Mutations in a minibinder against the glycine cleavage system H protein

The site on the glycine cleavage system H protein posed a mixed chemical problem: acidic side chains and exposed backbone groups, which are costly to strip of water, lay beside nonpolar valine, phenylalanine and proline side chains. A 67-residue helical minibinder had to accommodate both kinds of surface. All structures and binding outcomes described here were computed, and none was tested by experiment.

Target sequence: MSLPTDRKYTESHEWVQAEGDVFVVGITDNAQEQLGDLVFVGDVKVGATLKAGETAGVVESVKAASDIYAPVDGEIVAFNDELEANPSLINESAYTAWIFKIKPANAADLDKLLDAAGYQAVAG

Starting binder sequence: RFVPDESASPEQQMRDATDYYDYVKRNTGDEVRVTELKKLINKLFRYLLREYGSDELAEQALEFNRQ

Modelled complex:
């Protein structure tokens, strides 16, 4: 319902929240509602170093597949493998059901991302 | 055993897989085995949905993931 104000967002519908020296990443309610009920979450390469905008993983519904993008330059350090058994957790609680964690190359890159108001203006 | 018969229709393969999952879930106390089996069945759904994309497969996947 309401868009959390305690985290940052991308134009591609990822949310990003700092947790120690890593960023926790998931997708927004806008994204999961557009996709519909999910049947697969995965293809996350733990250990890979990515540039912002590169594909970090995949979410799929019965009607659509979407890449999840790295929000910043960094190394993927964790995947929430609970989502392999229970992809619908994202539909139920998108802002709790994190997908991957990334260790940013530059922690200040978080400040370049959208706040909730900025994301709301882009997502509509 | 309980390996999907590749000569069966994709819908029959998924019915056999989900029946096997239900049997294992009812008859084992090994939650790790149940969880790992669910992951494998979701990977099978993903593969078959991409290859065949039928409405029945989509409904099966949604029902299975509603648990």
């Amino acid at each position: 319902m309401s868009l959390p104000t305690d985290r940052k967002y991308t134009e591609s519908h990822e949310w990003v929240q700092a947790e120690g020296d890593v960023f926790v990443v998931g997708i927004t309610d806008n994204a999961q509602e557009q996709l519909g009920d999910l049947v697969f979450v995965g293809d996350v390469k733990v250990g890979a170093t990515l540039k912002a905008g590169e594909t970090a993983g995949v979410v799929e519904s019965v009607k659509a597949a979407s890449d999840i993008y790295a929000p910043v330059d960094g190394e993927i350090v964790a995947f929430n493998d609970e989502l392999e058994a229970n992809p619908s957790l994202i539909n139920e609680s998108a802002y709790t059901a994190w997908i991957f964690k990334i260790k940013p190359a530059n922690a200040a890159d978080l400040d370049k991302l959208l706040d909730a108001a900025g994301y709301q203006a882009v997502a509509g | 055993r309980f390996v999907p018969d590749e000569s069966a229709s994709p819908e029959q393969q998924m019915r056999d897989a989900t029946d096997y999952y239900d049997y294992v879930k009812r008859n084992t106390g090994d939650e790790v085995r149940v969880t790992e089996l669910k992951k494998l069945i979701n990977k099978l759904f993903r593969y078959l949905l991409r290859e065949y994309g039928s409405d029945e497969l989509a409904e099966q996947a949604l029902e299975f993931n509603r648990q």

In the starting model, K38, K39 and N42 on binder helix 2 met the largely helical target segment from D81 to N86. Further along that helix, binder R46 reached target F40, D43 and E60, and binder R50 paired with target E60. On binder helix 3, A58, A61, L62 and N65 covered target D37, V39, V62, P87 and S88. Every mutation was made in the binder, each time on the running best, which was initially the starting design.

(1) K39->R, applied to the starting design, yielded a looser predicted binder. On helix 2, K39 had rested against target D81, E84 and A85 and formed a salt bridge with D81. Arginine bridged to both D81 and E84 but no longer packed against D81. The fit of lysine may have mattered more than additional charge pairing, and K39 was retained.

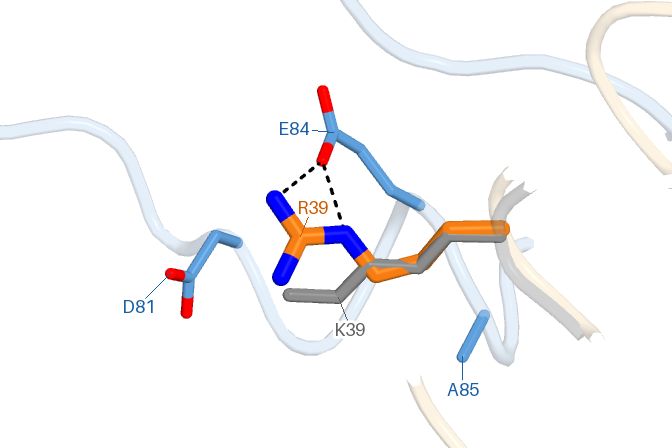
K39->R beside target D81, E84 and A85, with the old side chain in gray, the new one in orange and target residues in blue. The close-ups each come from a single predicted structure, whose polar contacts are dashed; the description keeps to bonds found in a majority of the models.

(2) When K38->R was tried, modelled binding rose. At this helix 2 position, lysine and arginine alike lay against target A85 and hydrogen-bonded to its backbone and to target N86. The contacts therefore did not explain the gain, although the planar guanidinium group may offer better hydrogen-bond geometry. This candidate became the running best.

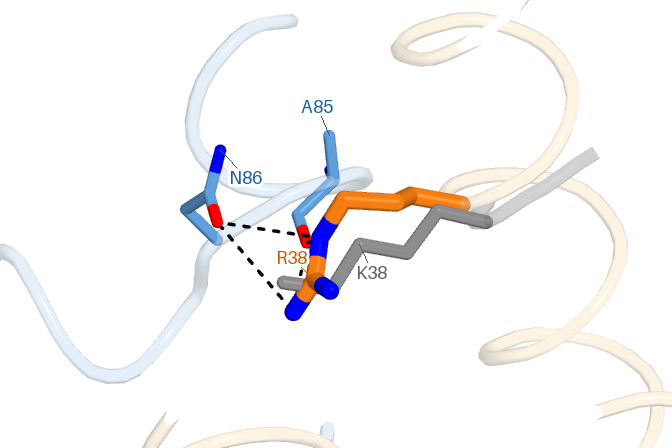
K38->R with target A85 and N86.

(3) The result of R46->V was much poorer predicted binding. From helix 2, R46 had lain across target F40 and E60 and formed salt bridges with target D43 and E60. Valine kept only the F40 contact. A short, neutral side chain presumably could neither reach nor complement these carboxylates, and the mutation was dropped.

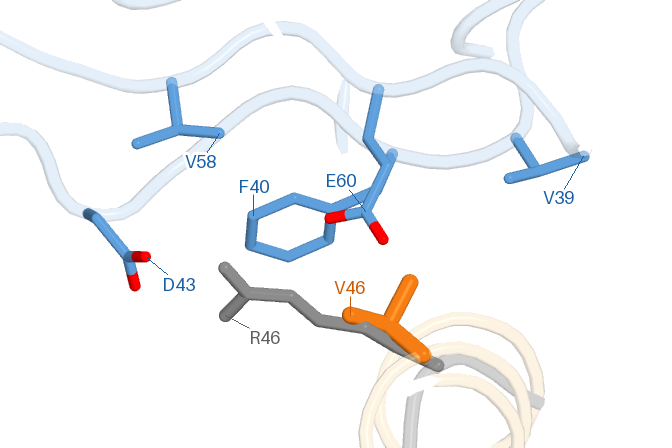
R46->V with target F40, D43, V58 and E60.

(4) In the candidate combining R38->K, L49->A and N65->S, the computed association was far weaker than in the running best. Lysine preserved the contacts of binder R38, while alanine lost the marginal touch that L49, on helix 2, had made with target V39. On helix 3, serine only grazed the target, giving up asparagine's packing against target P87 and its backbone hydrogen bond to target S88. Contact with target V39 also passed from binder A61 to L62. The set reversed the favorable mutation of candidate 2, but the shares of the other changes could not be separated, and none was kept.

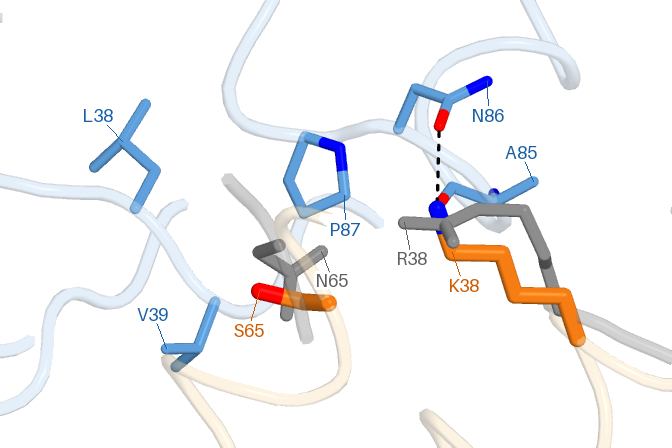
N65->S and R38->K with target L38, V39, A85, N86 and P87.

(5) Judged against the running best, the K39->H candidate's predicted hold was far looser. Lysine had engaged target D81, E84 and A85, whereas the histidine variant could not be placed reliably on the target. Histidine is shorter and mostly uncharged at neutral pH, so it was probably a poor partner for this acidic patch. K39 stayed.

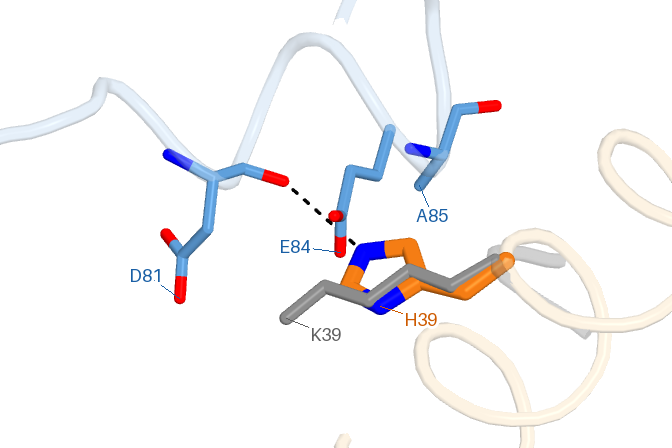
K39->H with target D81, E84 and A85.

(6) The N65->Q candidate appeared, in the model, to bind more strongly than the running best. Glutamine kept the contact with target P87 and added target V39, while the backbone hydrogen bond to target S88 disappeared and binder A61 lost its own contact with V39. The extra methylene group plausibly helped the side chain span these nonpolar residues. Q65 was carried forward with R38.

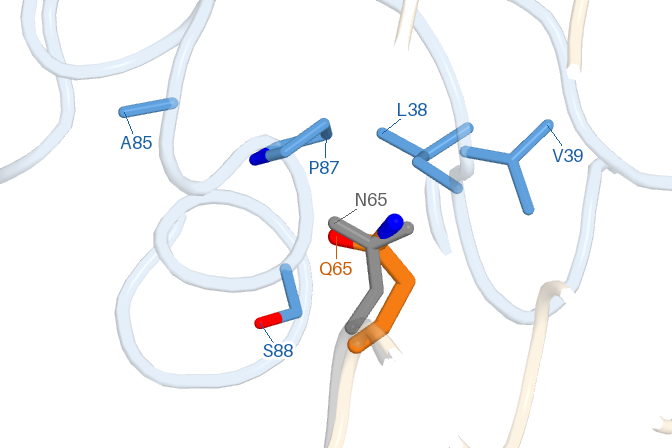
N65->Q with target V39, P87 and S88.

(7) R38->Y, K39->Y and N42->L, applied together, yielded a far looser predicted binder. In the running best, R38 had hydrogen-bonded to target A85 and N86, K39 had paired with target D81 and E84, and N42 had hydrogen-bonded to the backbone of target E84 and A85. No dependable arrangement emerged for the variant, which was discarded. Bulky, neutral replacements probably suited this polar cluster poorly, though no single mutation could be blamed.

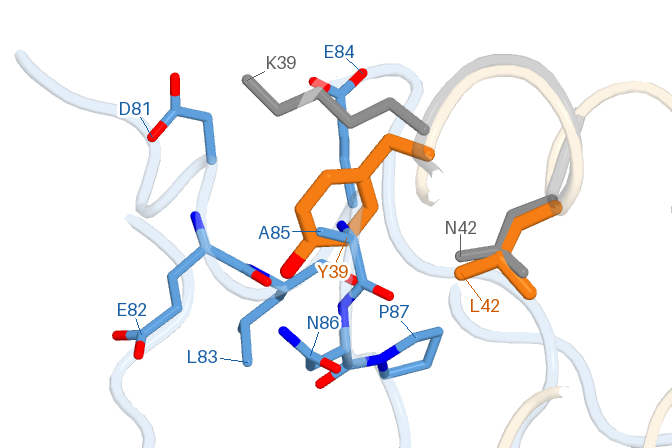
K39->Y and N42->L, superimposed on the earlier design's pose, with target D81, E84, A85 and N86.

(8) When R38->T was tried, modelled binding fell sharply. Threonine still touched target A85 but lacked arginine's hydrogen bonds to the A85 backbone and to target N86, probably because its hydroxyl could not reach them. Packing was also lost between binder K39 and target D81, and between binder Q65 and target V39. R38 was retained.

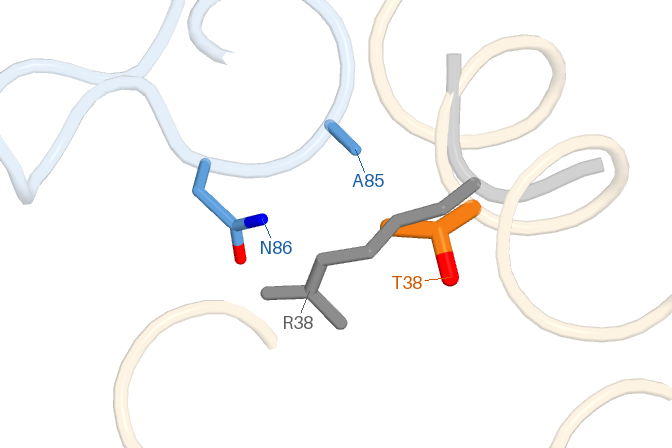
R38->T with target A85 and N86.

(9) The outcome of R46->F was much poorer predicted binding. The ring kept arginine's packing against target F40 and E60 and added target V58, but the salt bridges to target D43 and E60 vanished and the binder shifted on the target. Together with candidate 3, this suggested that nonpolar contact could not replace positive charge here. The running best stood.

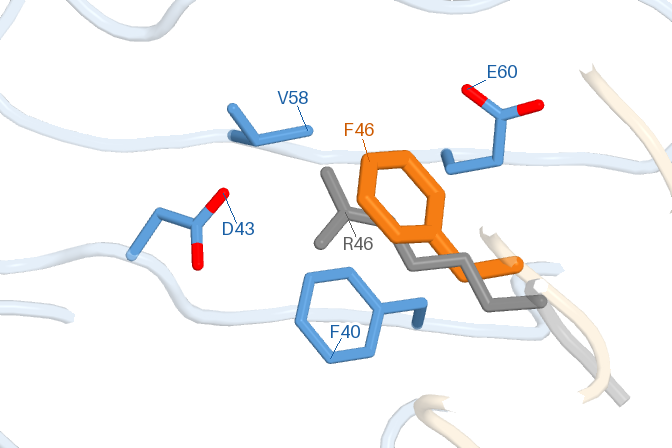
R46->F with target F40, D43, V58 and E60.

(10) In the K39->N candidate, the computed association was far weaker than in the running best. Asparagine stayed against target E84 and A85 and gained a hydrogen bond to the A85 backbone, but it lost lysine's packing against target D81 and the salt bridges with D81 and E84. A neutral hydrogen bond apparently did not compensate, and the mutation was not kept.

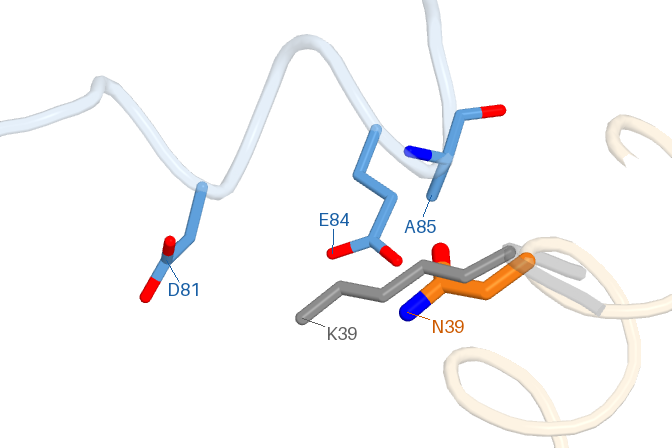
K39->N with target D81, E84 and A85.

(11) Compared with the running best, the L62->M candidate's predicted hold was looser. On helix 3, leucine had contacted target loop residues D37 and V62, whereas methionine met only V62. The branched side chain may have filled this space better than a flexible, linear one, and L62 remained.

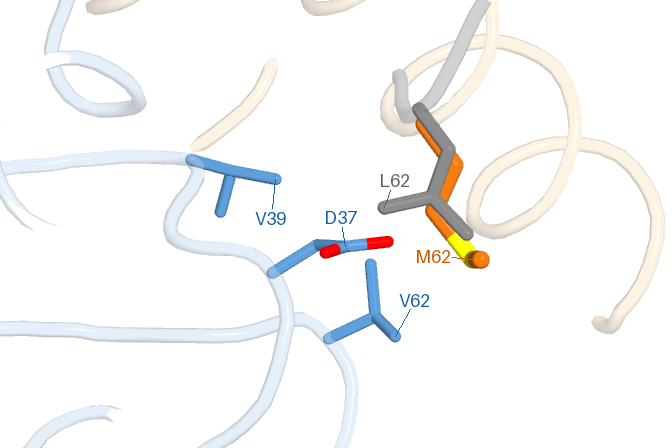
L62->M with target D37, V39 and V62.

(12) The candidate carrying R38->M, K39->R and R46->P appeared, in the model, to bind far less strongly than the running best. The original residues had tied helix 2 to the target's D81 to N86 segment and to its F40, D43 and E60; the variant's placement was too uncertain to assign contacts. Methionine lacks side-chain hydrogen-bond donors, and proline both removes a charge and tends to disrupt helices. Any of the mutations could have contributed, and all were dropped.

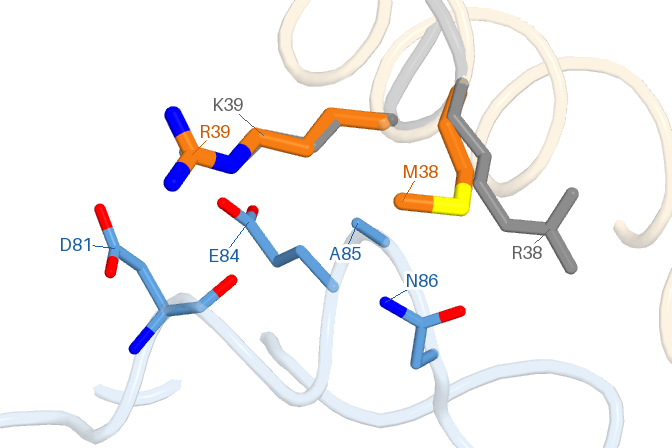
K39->R and R38->M, superimposed on the earlier design's pose, with target D81, E84, A85 and N86.

(13) R1->S, L40->G and Q60->L, applied together, yielded a tighter predicted binder. These positions lay in the binder's N-terminal loop, helix 2 and helix 3, respectively, and none made persistent contact with the target before or after mutation. The contacts thus offered no explanation, and no individual mutation could be credited. All three entered the running best.

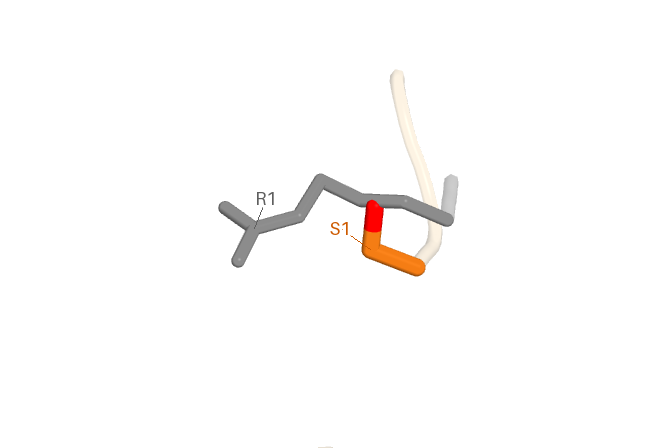
R1->S, with no target residue near enough to be drawn.

(14) When R38->Y was tried alone, modelled binding dropped steeply. Arginine had hydrogen-bonded to the target's A85 backbone and N86, whereas the tyrosine variant gave no well-defined complex. A rigid, neutral ring probably could not reproduce that interaction. The mutation, also present in candidate 7, was therefore damaging by itself and was rejected.

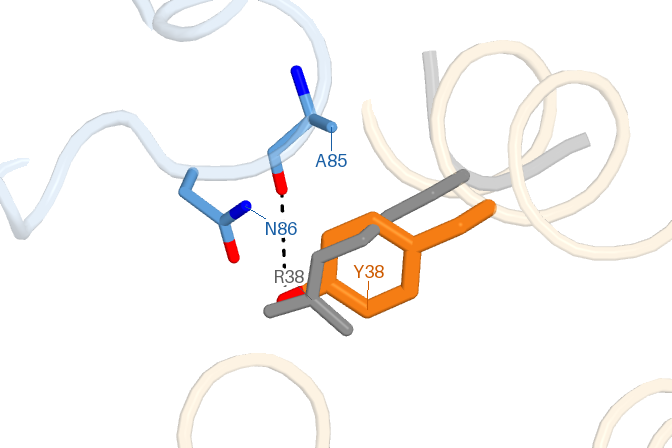
R38->Y with target A85 and N86.

(15) The result of Q65->D was much poorer predicted binding. Glutamine had rested on target V39 and P87, but aspartate only brushed target L38, P87 and S88. Its shorter reach, and perhaps its negative charge near an acidic target, could account for the loss. Q65 was retained.

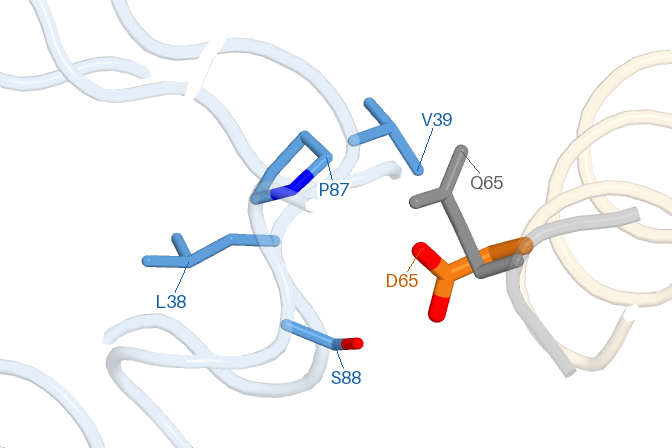
Q65->D with target L38, V39, P87 and S88.

(16) In the A58->K candidate, the computed association was about as strong as in the running best. Both side chains touched target V62 from helix 3, and lysine formed no salt bridge. The position seemed to have room for a longer residue without benefiting from its charge, and A58 stayed.

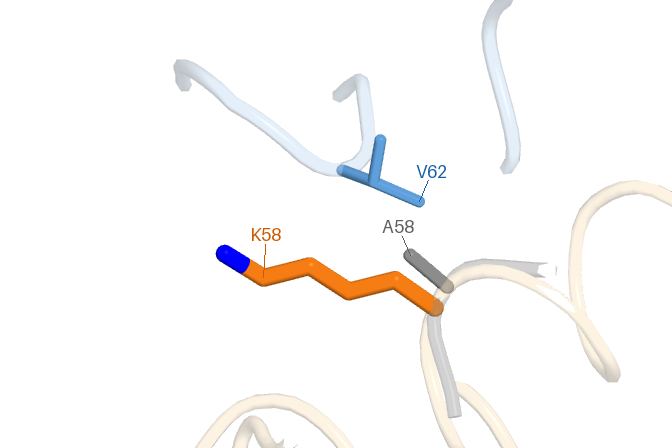
A58->K with target V62.

(17) Judged against the running best, the N42->R candidate's predicted hold was far looser. Asparagine had hydrogen-bonded from helix 2 to the backbone of target E84 and A85, while the arginine variant had no trustworthy docked position. Arginine may have been too large for a spot where a compact amide met the target's main chain. The mutation was discarded.

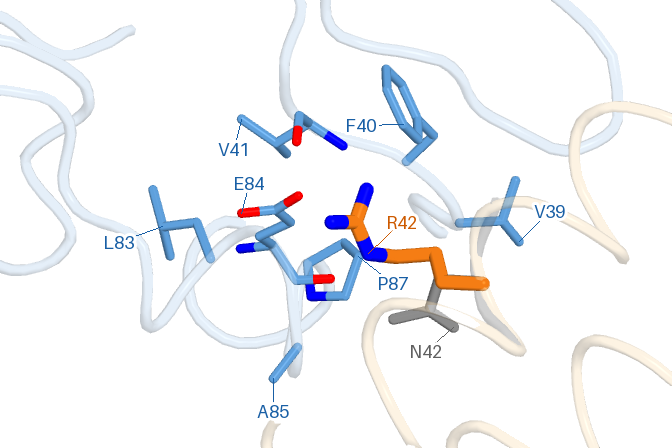
N42->R, superimposed on the earlier design's pose, with target V39, F40, E84 and A85.

(18) The R38->K candidate appeared, in the model, to bind less strongly than the running best. Lysine kept the packing against target A85 and the hydrogen bond to target N86, but here it lost the hydrogen bond to the A85 backbone. Because lysine had made that bond in earlier designs, arginine's advantage may have lain in forming it more readily. R38 was kept, in agreement with candidate 2.

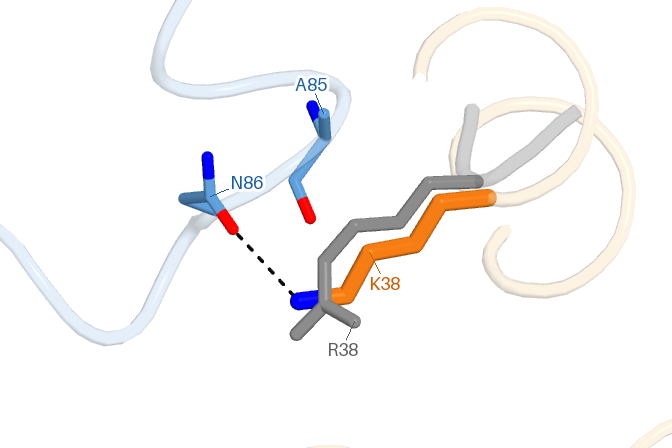
R38->K with target A85 and N86.

The best design overall was candidate 13, which differed from the start by R1->S, K38->R, L40->G, Q60->L and N65->Q. Its predicted binding was far better than that of the starting design. The interface was modelled with confidence and also included a salt bridge between binder K43 and target E84.

Final binder sequence: SFVPDESASPEQQMRDATDYYDYVKRNTGDEVRVTELRKGINKLFRYLLREYGSDELAELALEFQRQ

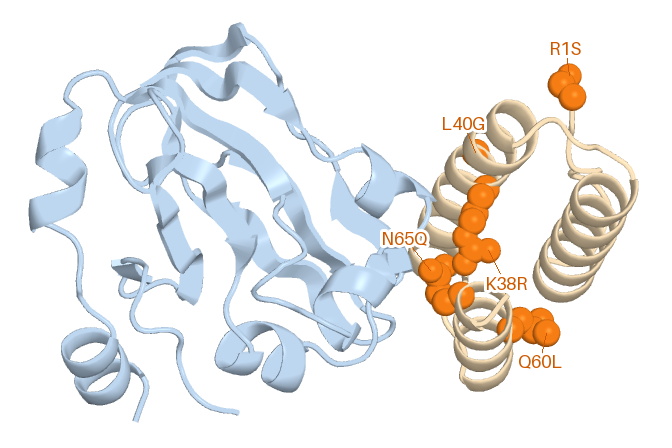
The whole final complex, with the target in pale blue, the binder in pale orange and side chains that differ from the start as orange spheres.

Overall, the predictions favored a binder whose helix 2 presented precisely placed positive charges and hydrogen-bond donors: arginine at 38 for target A85 and N86, lysine at 39 for target D81 and E84, a compact asparagine at 42 for the backbone of target E84 and A85, and arginine at 46 for target F40, D43 and E60. Binder K43 and R50 supplied further salt bridges but were never varied. On helix 3, the predictions favored leucine at 62 against target D37 and V62, and glutamine at 65 across target V39 and P87, while position 58 accepted alanine or lysine. They argued against neutral replacements at binder positions 38, 39 and 46, aspartate at 65 and methionine at 62. Positive charge alone was not sufficient, since lysine at 38 and arginine at 39 or 42 each lowered predicted binding.